# Mutations in an antibody Fv directed at a VOC domain-containing protein

The antibody covered two helical stretches and adjoining loops of a VOC domain-containing protein from Acidobacteriota, a surface with hydrophobic side chains amid charged ones. All structures were modeled, so every effect on binding described here is a prediction, not a measurement.

Target: MPPKVTSLIPMAHVADVQRSVDFYRLLGMEVRGNLRNPSGKLQWVHLGRDHADVMFTQASEPILASQQAVLFYLYSPQLVPLREHLLSHGVTVSEVTYPSYMPKGEIRVEDPDGYVLLIGQSG

Starting antibody: VH: QVKLVESGGGVVQPGRSLRLSCEASGFTVSKYNMHWVRQAPGKGLEWVAVIIKDRNKQYYADSVKGRFTISRDNSKNTVFMQMDSLRAEDTAVYYCHRQQGFNKDSPDYWGQGTLVTVSS VL: DIQMTQSPSTLSASVGDRVTITCRASQSVGNFLAWYQQKAGKAPKLLIYKASSLQSGVPSRFSGSGSETDFTLTISSLQPDDVATYYCQQYFELPYTFGQGTKVEIK

Here is the predicted structure of the unmutated complex.
């Protein structure tokens, strides 16, 4: 068998790792791994749910939200209930839209560092 | 300085209506999730309703759904609660509450409450 | 609905005592748990948010711990100004729900 890569997990710099954990918990993600400094502050986290995975690491430089070029595309079988859940926590969330590539519905939301999440209705 | 002032409470008979007002100052009311929370005399706190920031979207506790309507008038910087078909169990002090924003540690704020008494 | 069970219902202690109040959620709420203090005739005042974060202006003798379903509010050295009823509240999902309260008194 030739050598190969078997997985890809995005890792993003964030201003506050715990804040990112709190936000992605609203999407149903759980901590799968973490690293703390000697003072106990989170420096890195691996979040996941089923086959969805993302990593966050403490940025040493300011996050420039307006210059971020990477988007994340997510899927949820419960798009409308998820949107309502986010709204109840004071998260700014778009209306549901129906682009040609996602006729079942899609929302747009920004995480605490300005990373854009597009979330489509699966199923 | 953030301030929330409730008004419109009083004594009413069962089946009647009241409209509560929550006048905000020191912030723009449409930029926060705004709640009503009530406390029956000698009892604990019960969440009643929320109106979502920047949206015309509301959620209600089951105990008041269909009878109470939360609304917002941005020109008056005021949140309202129309309470129809009032029942004895709706007797409570009603607090207006500003929810913290998720991405900022803005403090929540509570008004001092307005008493609604529903009795024959 | 997520039910919040607080204990004890009343607590009597001396000035300087360490006081603990517990709160249990009927299902996981992550760290979306707040503690409120309410003095007689007053509106509730936020003490702790996100289970363990101290609200600005709250004395450092107050602390919170726990996650998921089991939470604790601690007053490291009870003061006369701490006589109040304390409520936990989950704000993970609607309807937001409160514990029934713990009345703290000085002996």
């Amino acid at each position: 068998m030739p050598p190969k890569v078997t997985s890809l997990i995005p890792m993003a710099h964030v201003a506050d790792v715990q804040r990112s954990v709190d936000f992605y918990r609203l999407l149903g993600m759980e901590v799968r791994g973490n690293l703390r400094n000697p003072s106990g502050k989170l420096q890195w986290v691996h979040l996941g749910r089923d086959h969805a995975d993302v990593m966050f690491t403490q940025a040493s430089e300011p996050i420039l939200a307006s210059q971020q070029a990477v988007l994340f595309y997510l899927y949820s079988p419960q798009l409308v209930p998820l949107r309502e859940h986010l709204l109840s926590h004071g998260v700014t969330v778009s209306e549901v839209t129906y682009p040609s590539y996602m006729p079942k519905g899609e929302i747009r939301v920004e995480d605490p560092d300005g990373y854009v999440l597009l979330i489509g209705q699966s199923g | 300085q953030v301030k929330l002032v409730e008004s419109g409470g009083g004594v009413v008979q069962p089946g009647r209506s009241l409209r509560l007002s929550c006048e905000a100052s020191g912030f723009t009311v449409s930029k926060y999730n705004m709640h009503w929370v009530r406390q029956a005399p000698g009892k604990g706190l019960e969440w009643v309703a929320v109106i979502i920031k920047d949206r015309n979207k509301q959620y209600y506790a089951d105990s008041v759904k269909g009878r109470f309507t939360i609304s917002r008038d941005n020109s008056k910087n005021t949140v309202f609660m129309q309470m129809d078909s009032l029942r004895a169990e709706d007797t409570a002090v009603y607090y207006c509450h500003r929810q913290q924003g998720f991405n900022k540690d803005s403090p929540d704020y509570w008004g001092q409450g307005t008493l609604v008494t529903v009795s024959s | 609905d997520i039910q919040m069970t607080q204990s004890p219902s009343t607590l009597s202690a001396s000035v300087g005592d360490r006081v603990t109040i517990t709160c249990r959620a009927s299902q996981s709420v992550g760290n979306f748990l707040a503690w409120y203090q309410q003095k007689a005739g007053k509106a509730p005042k936020l003490l702790i948010y996100k289970a363990s974060s101290l609200q600005s202006g709250v004395p450092s003798r107050f602390s919170g711990s726990g996650s998921e379903t089991d939470f604790t509010l601690t007053i490291s050295s009870l003061q006369p100004d701490d006589v109040a009823t304390y409520y936990c509240q989950q704000y993970f999902e609607l309807p937001y729900t409160f514990g029934q309260g713990t009345k703290v008194e000085i002996k």

Heavy- and light-chain residues carry the prefixes H: and L:, target residues carry none, and numbering is sequential along each chain. Each mutant was built on, and compared with, the best design so far, called the template.

## Tyrosine in place of H:Phe102

H:Phe102, in CDR-H3, packed against Asp22, Phe23 and Leu26. With tyrosine there, predicted binding was far weaker. No reliable pose emerged, but the added hydroxyl may have suited this largely hydrophobic patch poorly.

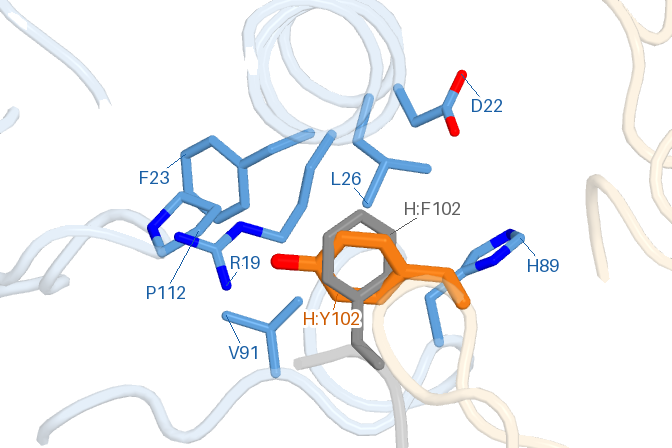
Tyrosine (orange) in place of H:Phe102 (gray), with target residues (blue) including Asp22, Phe23 and Leu26. Throughout, dashed lines are the polar contacts of just the one model drawn; the text goes by what most predictions agree on, which may be fewer bonds.

## Valine in place of H:Ile52

In CDR-H2, H:Ile52 rested on Leu87. The valine mutant scored below the template. It still touched Leu87 but, being one carbon smaller, perhaps covered it less well.

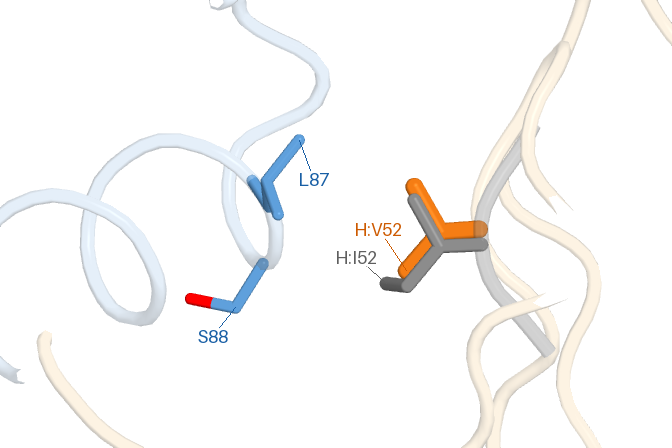
Valine in place of H:Ile52, beside Leu87 and Ser88.

## Glutamate in place of L:Tyr96

L:Tyr96, in CDR-L3, hydrogen-bonded to the backbone of Ser88. Predicted affinity increased with glutamate, and this mutant became the template. The glutamate made no lasting target contact, so its own contacts did not explain the gain. Elsewhere, H:Phe102 now also reached Val91, H:Lys53 bonded to Thr92, and L:Phe92 touched Leu26.

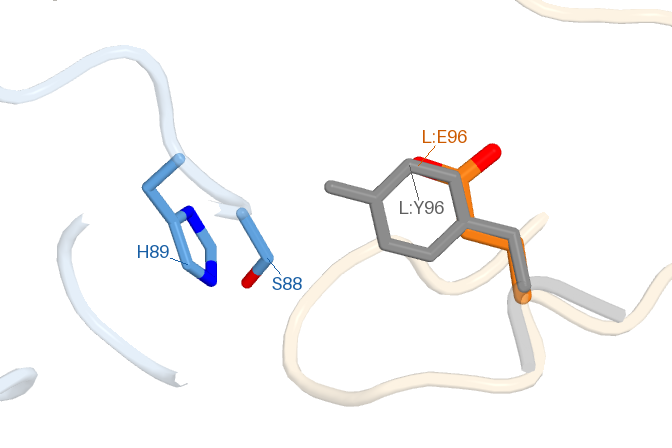
Glutamate in place of L:Tyr96, near Ser88 and His89.

## Tyrosine in place of H:Phe102, with L:Glu96 present

The tyrosine mutation was repeated where H:Phe102 lay against Asp22, Phe23, Leu26 and Val91. The mutant was expected to be a much weaker binder. Tyrosine bonded to the Phe23 backbone and packed on Phe23, Val91 and Pro112, but left Asp22 and Leu26. The H:Lys53–Thr92 and L:Phe92–Leu26 contacts also disappeared. Satisfying the hydroxyl may have pulled the ring out of position.

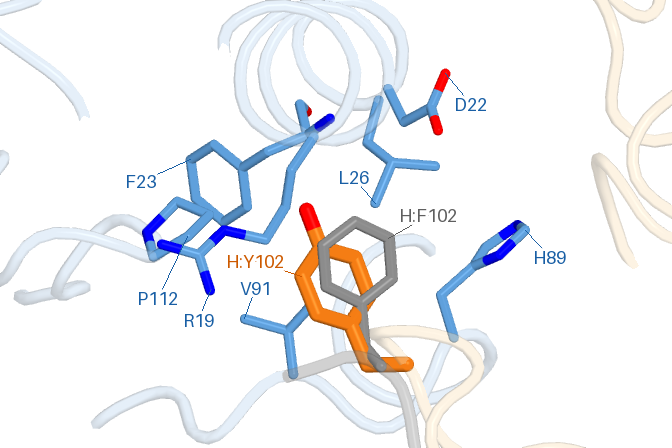
Tyrosine in place of H:Phe102, with Phe23, Leu26, Val91 and Pro112.

## Threonine in place of L:Asn31

L:Asn31, in CDR-L1, hydrogen-bonded to Asp22. Threonine left predicted binding about the same and was not adopted. It kept the bond, suggesting that either small polar side chain could serve.

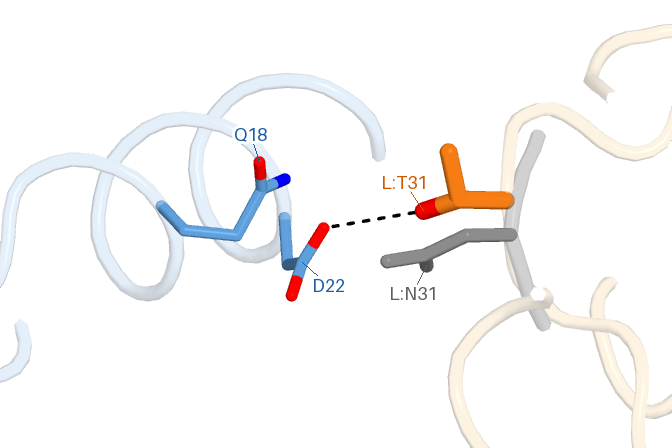
Threonine in place of L:Asn31, near Gln18 and Asp22.

## Mutations at L:Lys50, L:Phe92 and L:Leu94

This mutant had histidine in place of L:Lys50, threonine in place of L:Phe92 and asparagine in place of L:Leu94. The lysine had formed a salt bridge with Asp22, and the leucine had touched Ser88. The phenylalanine had packed on Leu26 and His85, its backbone bonding to His89. Predicted affinity decreased sharply, and the pose was uncertain. Lost charge and lost hydrophobic surface were both plausible causes.

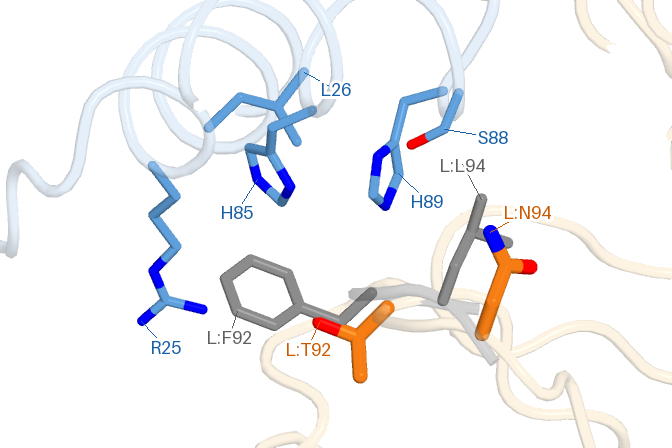
Threonine in place of L:Phe92 and asparagine in place of L:Leu94, with Leu26, His85, Ser88 and His89.

## Tyrosine in place of L:Phe32

The ring of L:Phe32 spanned both helical stretches, touching Asp22, Arg25, Leu26 and His89. Its tyrosine mutant scored far below the template. Tyrosine bonded to the Asp22 backbone and retained Leu26 and His89, but no longer packed on Asp22 or Arg25. As at H:102, a new hydrogen bond apparently failed to repay lost packing.

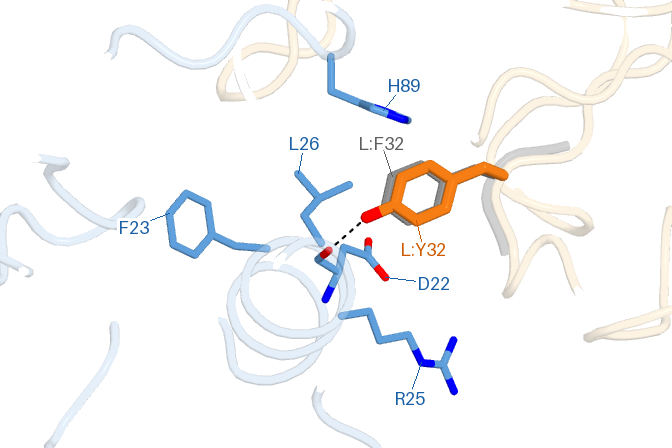
Tyrosine in place of L:Phe32, among Asp22, Arg25, Leu26 and His89.

## Mutations at H:Asn33, H:Lys53 and H:Phe102

Leucine in place of H:Asn33 was combined with glutamine in place of H:Lys53 and asparagine in place of H:Phe102. H:Asn33 had bonded to the Leu87 and Ser88 backbone, H:Lys53 to the Gly90 backbone and Thr92, and H:Phe102 had covered the patch around Phe23. The mutant was predicted to bind far more weakly and had no dependable pose. Leucine's side chain cannot hydrogen-bond and asparagine lacks a ring, but their effects could not be separated.

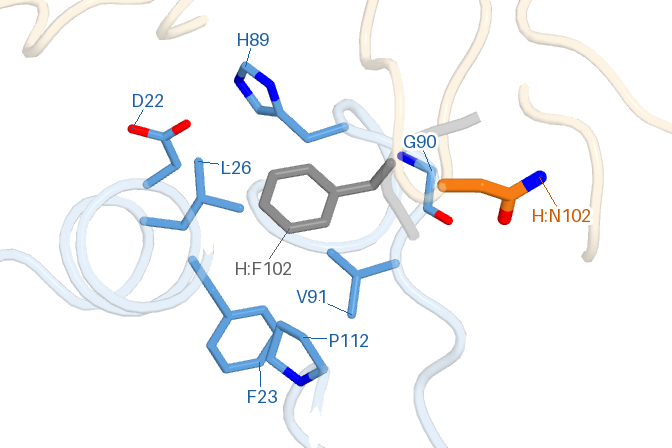
Asparagine in place of H:Phe102, with Phe23, Leu26 and Val91.

## Tyrosine in place of H:Arg55

Although close to the like-charged Arg83, H:Arg55 formed a salt bridge with Glu95 and bonded to the Val93 backbone. Tyrosine made predicted binding much weaker. It packed on Leu87 instead, and L:Phe32 lost touch with Arg25. Pairing with Glu95 probably mattered more than relieving repulsion from Arg83.

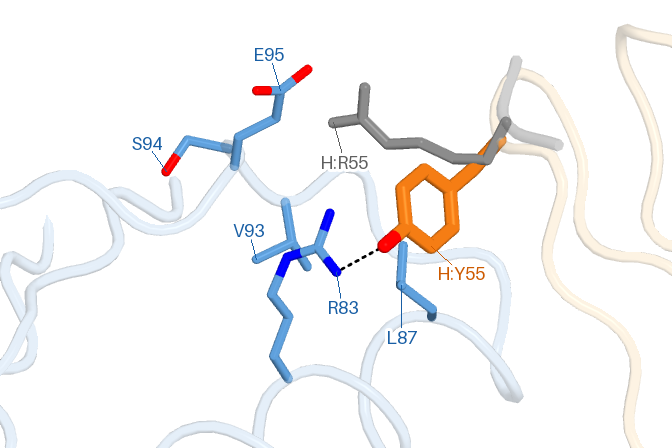
Tyrosine in place of H:Arg55, with Arg83, Leu87, Val93 and Glu95.

## Valine in place of L:Leu94

L:Leu94 leaned on Ser88. With valine substituted, predicted affinity decreased steeply. No trustworthy pose was available to explain this, though a shorter side chain that branches nearer the backbone might have fitted poorly.

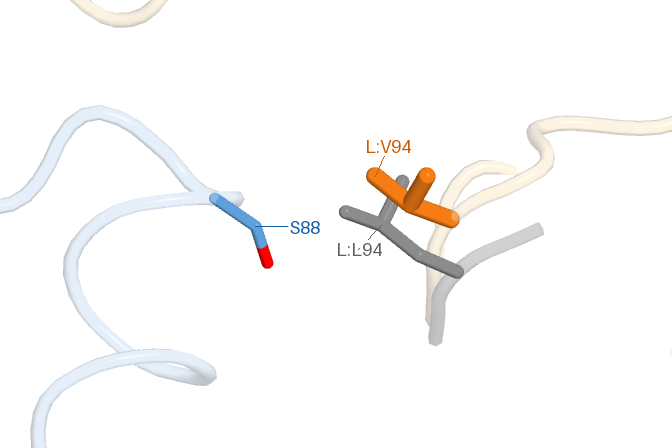
Valine in place of L:Leu94, beside Ser88.

## Leucine in place of L:Tyr91

L:Tyr91 bonded to His89 through its own backbone. The leucine mutant was expected to be a weaker binder. That bond survived and H:Tyr59 gained one to Glu84, but the H:Lys53–Thr92 and L:Phe92–Leu26 contacts were lost. The ring may therefore have helped position its neighbors.

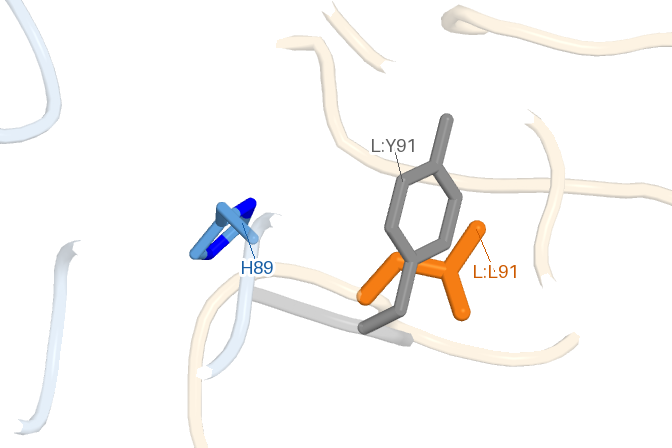
Leucine in place of L:Tyr91, near His89.

## Mutations at L:Gly30, L:Asn31 and L:Leu94

Here glutamine stood in place of L:Gly30, aspartate in place of L:Asn31 and tyrosine in place of L:Leu94. The originals had respectively grazed Arg25, bonded to Asp22 and packed on Ser88. The mutant scored far below the template, without a credible pose. Aspartate could have repelled Asp22, although either bulkier replacement might also have interfered.

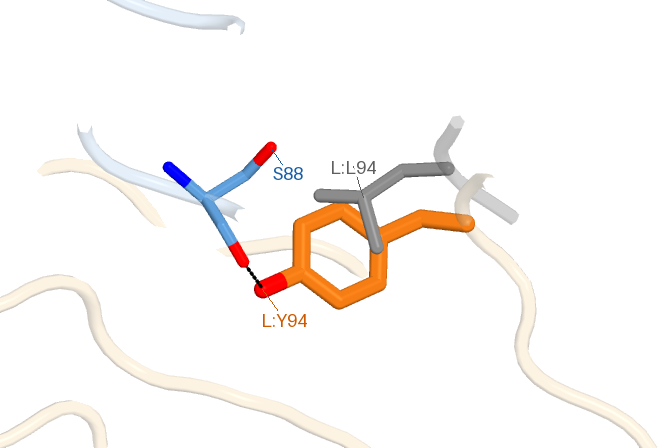
Tyrosine in place of L:Leu94, beside Ser88.

## Arginine in place of H:Phe102

Arginine replaced the ring that contacted Asp22, Phe23, Leu26 and Val91. Predicted binding was weaker. The arginine packed only on Gly90 and formed no salt bridge with Asp22. L:Phe92 gained a backbone bond to His85, but the L:Phe92–Leu26, L:Phe32–Asp22 and H:Lys53–Thr92 contacts vanished. The patch again seemed to prefer a nonpolar occupant.

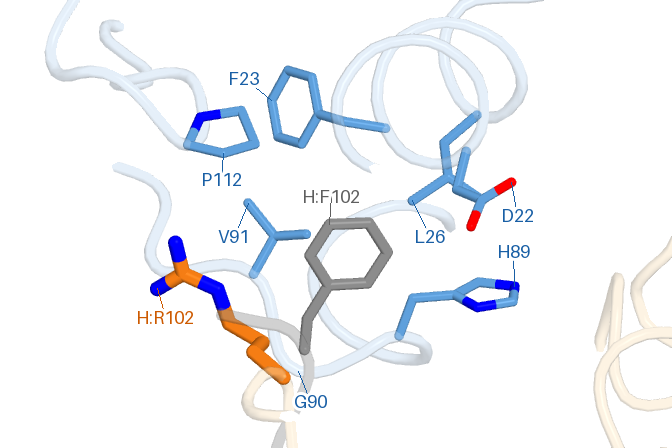
Arginine in place of H:Phe102, with Asp22, Phe23, Leu26, Gly90 and Val91.

## Leucine in place of H:Ile52

H:Ile52, which packed on Leu87, was exchanged for its isomer. This mutant was predicted to bind more weakly. Leucine touched Ser88 instead, while H:Arg55 packed on Glu95 but lost its Val93 bond. The H:Tyr59–Glu84 and L:Phe92–Leu26 packing also went, suggesting that the different branching had shifted nearby residues.

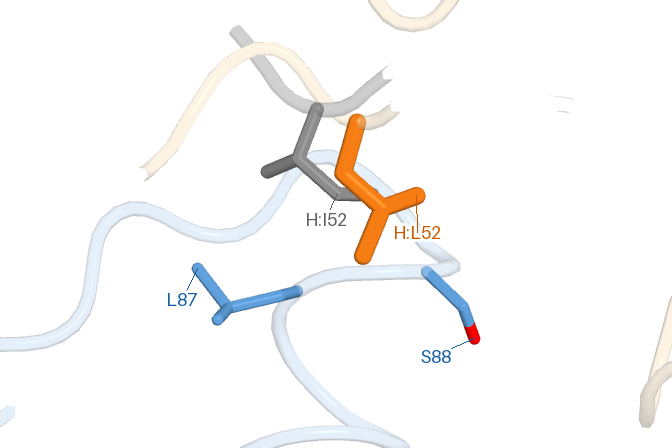
Leucine in place of H:Ile52, beside Leu87 and Ser88.

## Mutations at H:Asn33, H:Gln99 and L:Tyr91

Serine in place of H:Asn33 accompanied methionine in place of H:Gln99 and threonine in place of L:Tyr91. Both amides had bonded to the Ser88 backbone, H:Asn33 also to that of Leu87, and the L:Tyr91 backbone to His89. Predicted affinity decreased greatly, and no pose was convincing. Together, the mutations may have dismantled the hydrogen bonding around this helix end.

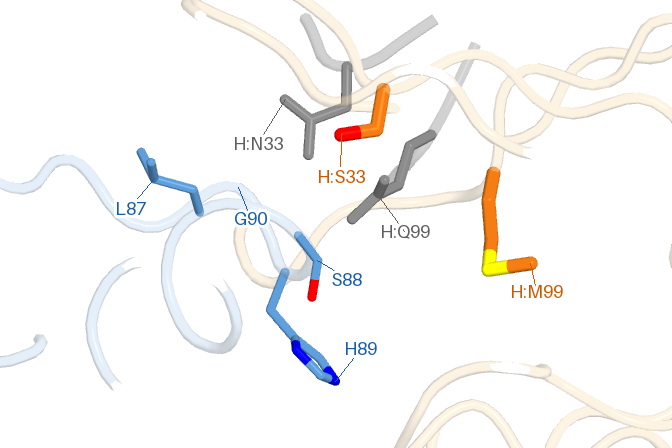
Serine in place of H:Asn33 and methionine in place of H:Gln99, near Leu87, Ser88 and His89.

## Mutations at H:Ile52, H:Asp108 and L:Asn31

Leucine in place of H:Ile52 was joined by glutamate in place of H:Asp108 and arginine in place of L:Asn31. The isoleucine had packed on Leu87, the aspartate had no persistent target contact, and the asparagine had bonded to Asp22. The mutant was predicted to bind more tightly and became the template.

Leucine now touched both Leu87 and Ser88, while glutamate made no steady contact. Arginine packed on Gln18 and formed a salt bridge with Asp22, as L:Lys50 lost its own. H:Tyr59 traded packing on Glu84 for a hydrogen bond, and H:Arg55 lost its Val93 bond. Because leucine alone had scored below the template, the gain presumably required one or both companions. Arginine was the more plausible contributor, but was never tested alone.

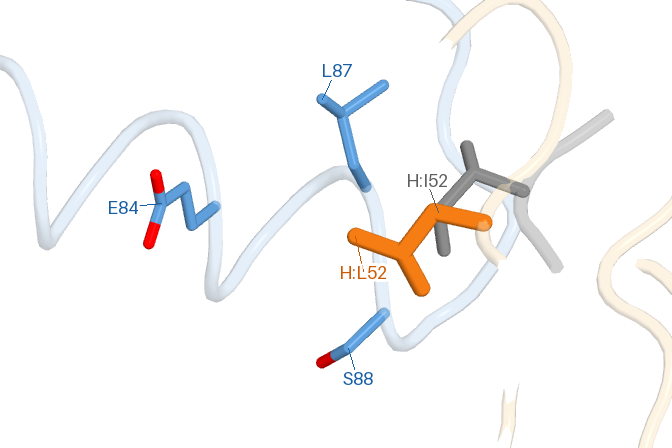
Leucine in place of H:Ile52, with Glu84, Leu87 and Ser88.

## Mutations at H:Leu52, H:Asn103 and L:Phe32

This mutant carried glutamine in place of H:Leu52, glutamate in place of H:Asn103 and methionine in place of L:Phe32. The leucine had covered Leu87 and Ser88, the asparagine had brushed Arg19 and Pro112, and the ring had contacted Asp22, Arg25, Leu26 and His89. Predicted binding was far weaker, with the pose unresolved. Disturbing two packing sites at once was a likely cause.

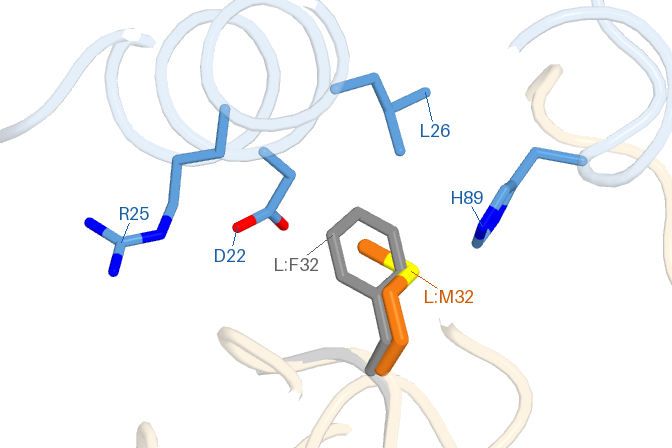
Methionine in place of L:Phe32, among Asp22, Arg25, Leu26 and His89.

## What the predictions favored

The best design carried H:Leu52, H:Glu108, L:Arg31 and L:Glu96. It scored far above the starting antibody, and its interface was modeled with confidence.

Final antibody: VH: QVKLVESGGGVVQPGRSLRLSCEASGFTVSKYNMHWVRQAPGKGLEWVAVILKDRNKQYYADSVKGRFTISRDNSKNTVFMQMDSLRAEDTAVYYCHRQQGFNKDSPEYWGQGTLVTVSS VL: DIQMTQSPSTLSASVGDRVTITCRASQSVGRFLAWYQQKAGKAPKLLIYKASSLQSGVPSRFSGSGSETDFTLTISSLQPDDVATYYCQQYFELPETFGQGTKVEIK

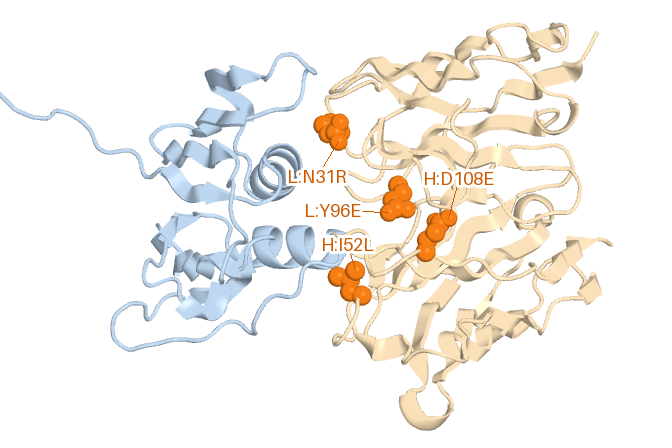
The final complex, with the target pale blue, the antibody pale orange and side chains differing from the start as orange spheres.

The predictions favored phenylalanine at H:102 and L:32, on the surface around Phe23, Leu26 and His89, with aliphatic packing from H:52 and leucine at L:94 against Leu87 and Ser88. The amides of H:Asn33 and H:Gln99 held that helix's backbone, while L:Tyr91 and L:Phe92 bonded to His89 through their own backbones. Complementary charges surrounded this core: H:Arg55 with Glu95, L:Arg31 with Asp22, and the framework residue L:Glu68 with Arg25. At L:96, glutamate was preferred to tyrosine despite lacking a steady contact.

The predictions argued against adding a hydroxyl to either central phenylalanine, putting arginine at H:102, shortening H:52 or L:94 to valine, removing the L:Tyr91 ring, and trading the charge of H:Arg55 for aromatic packing.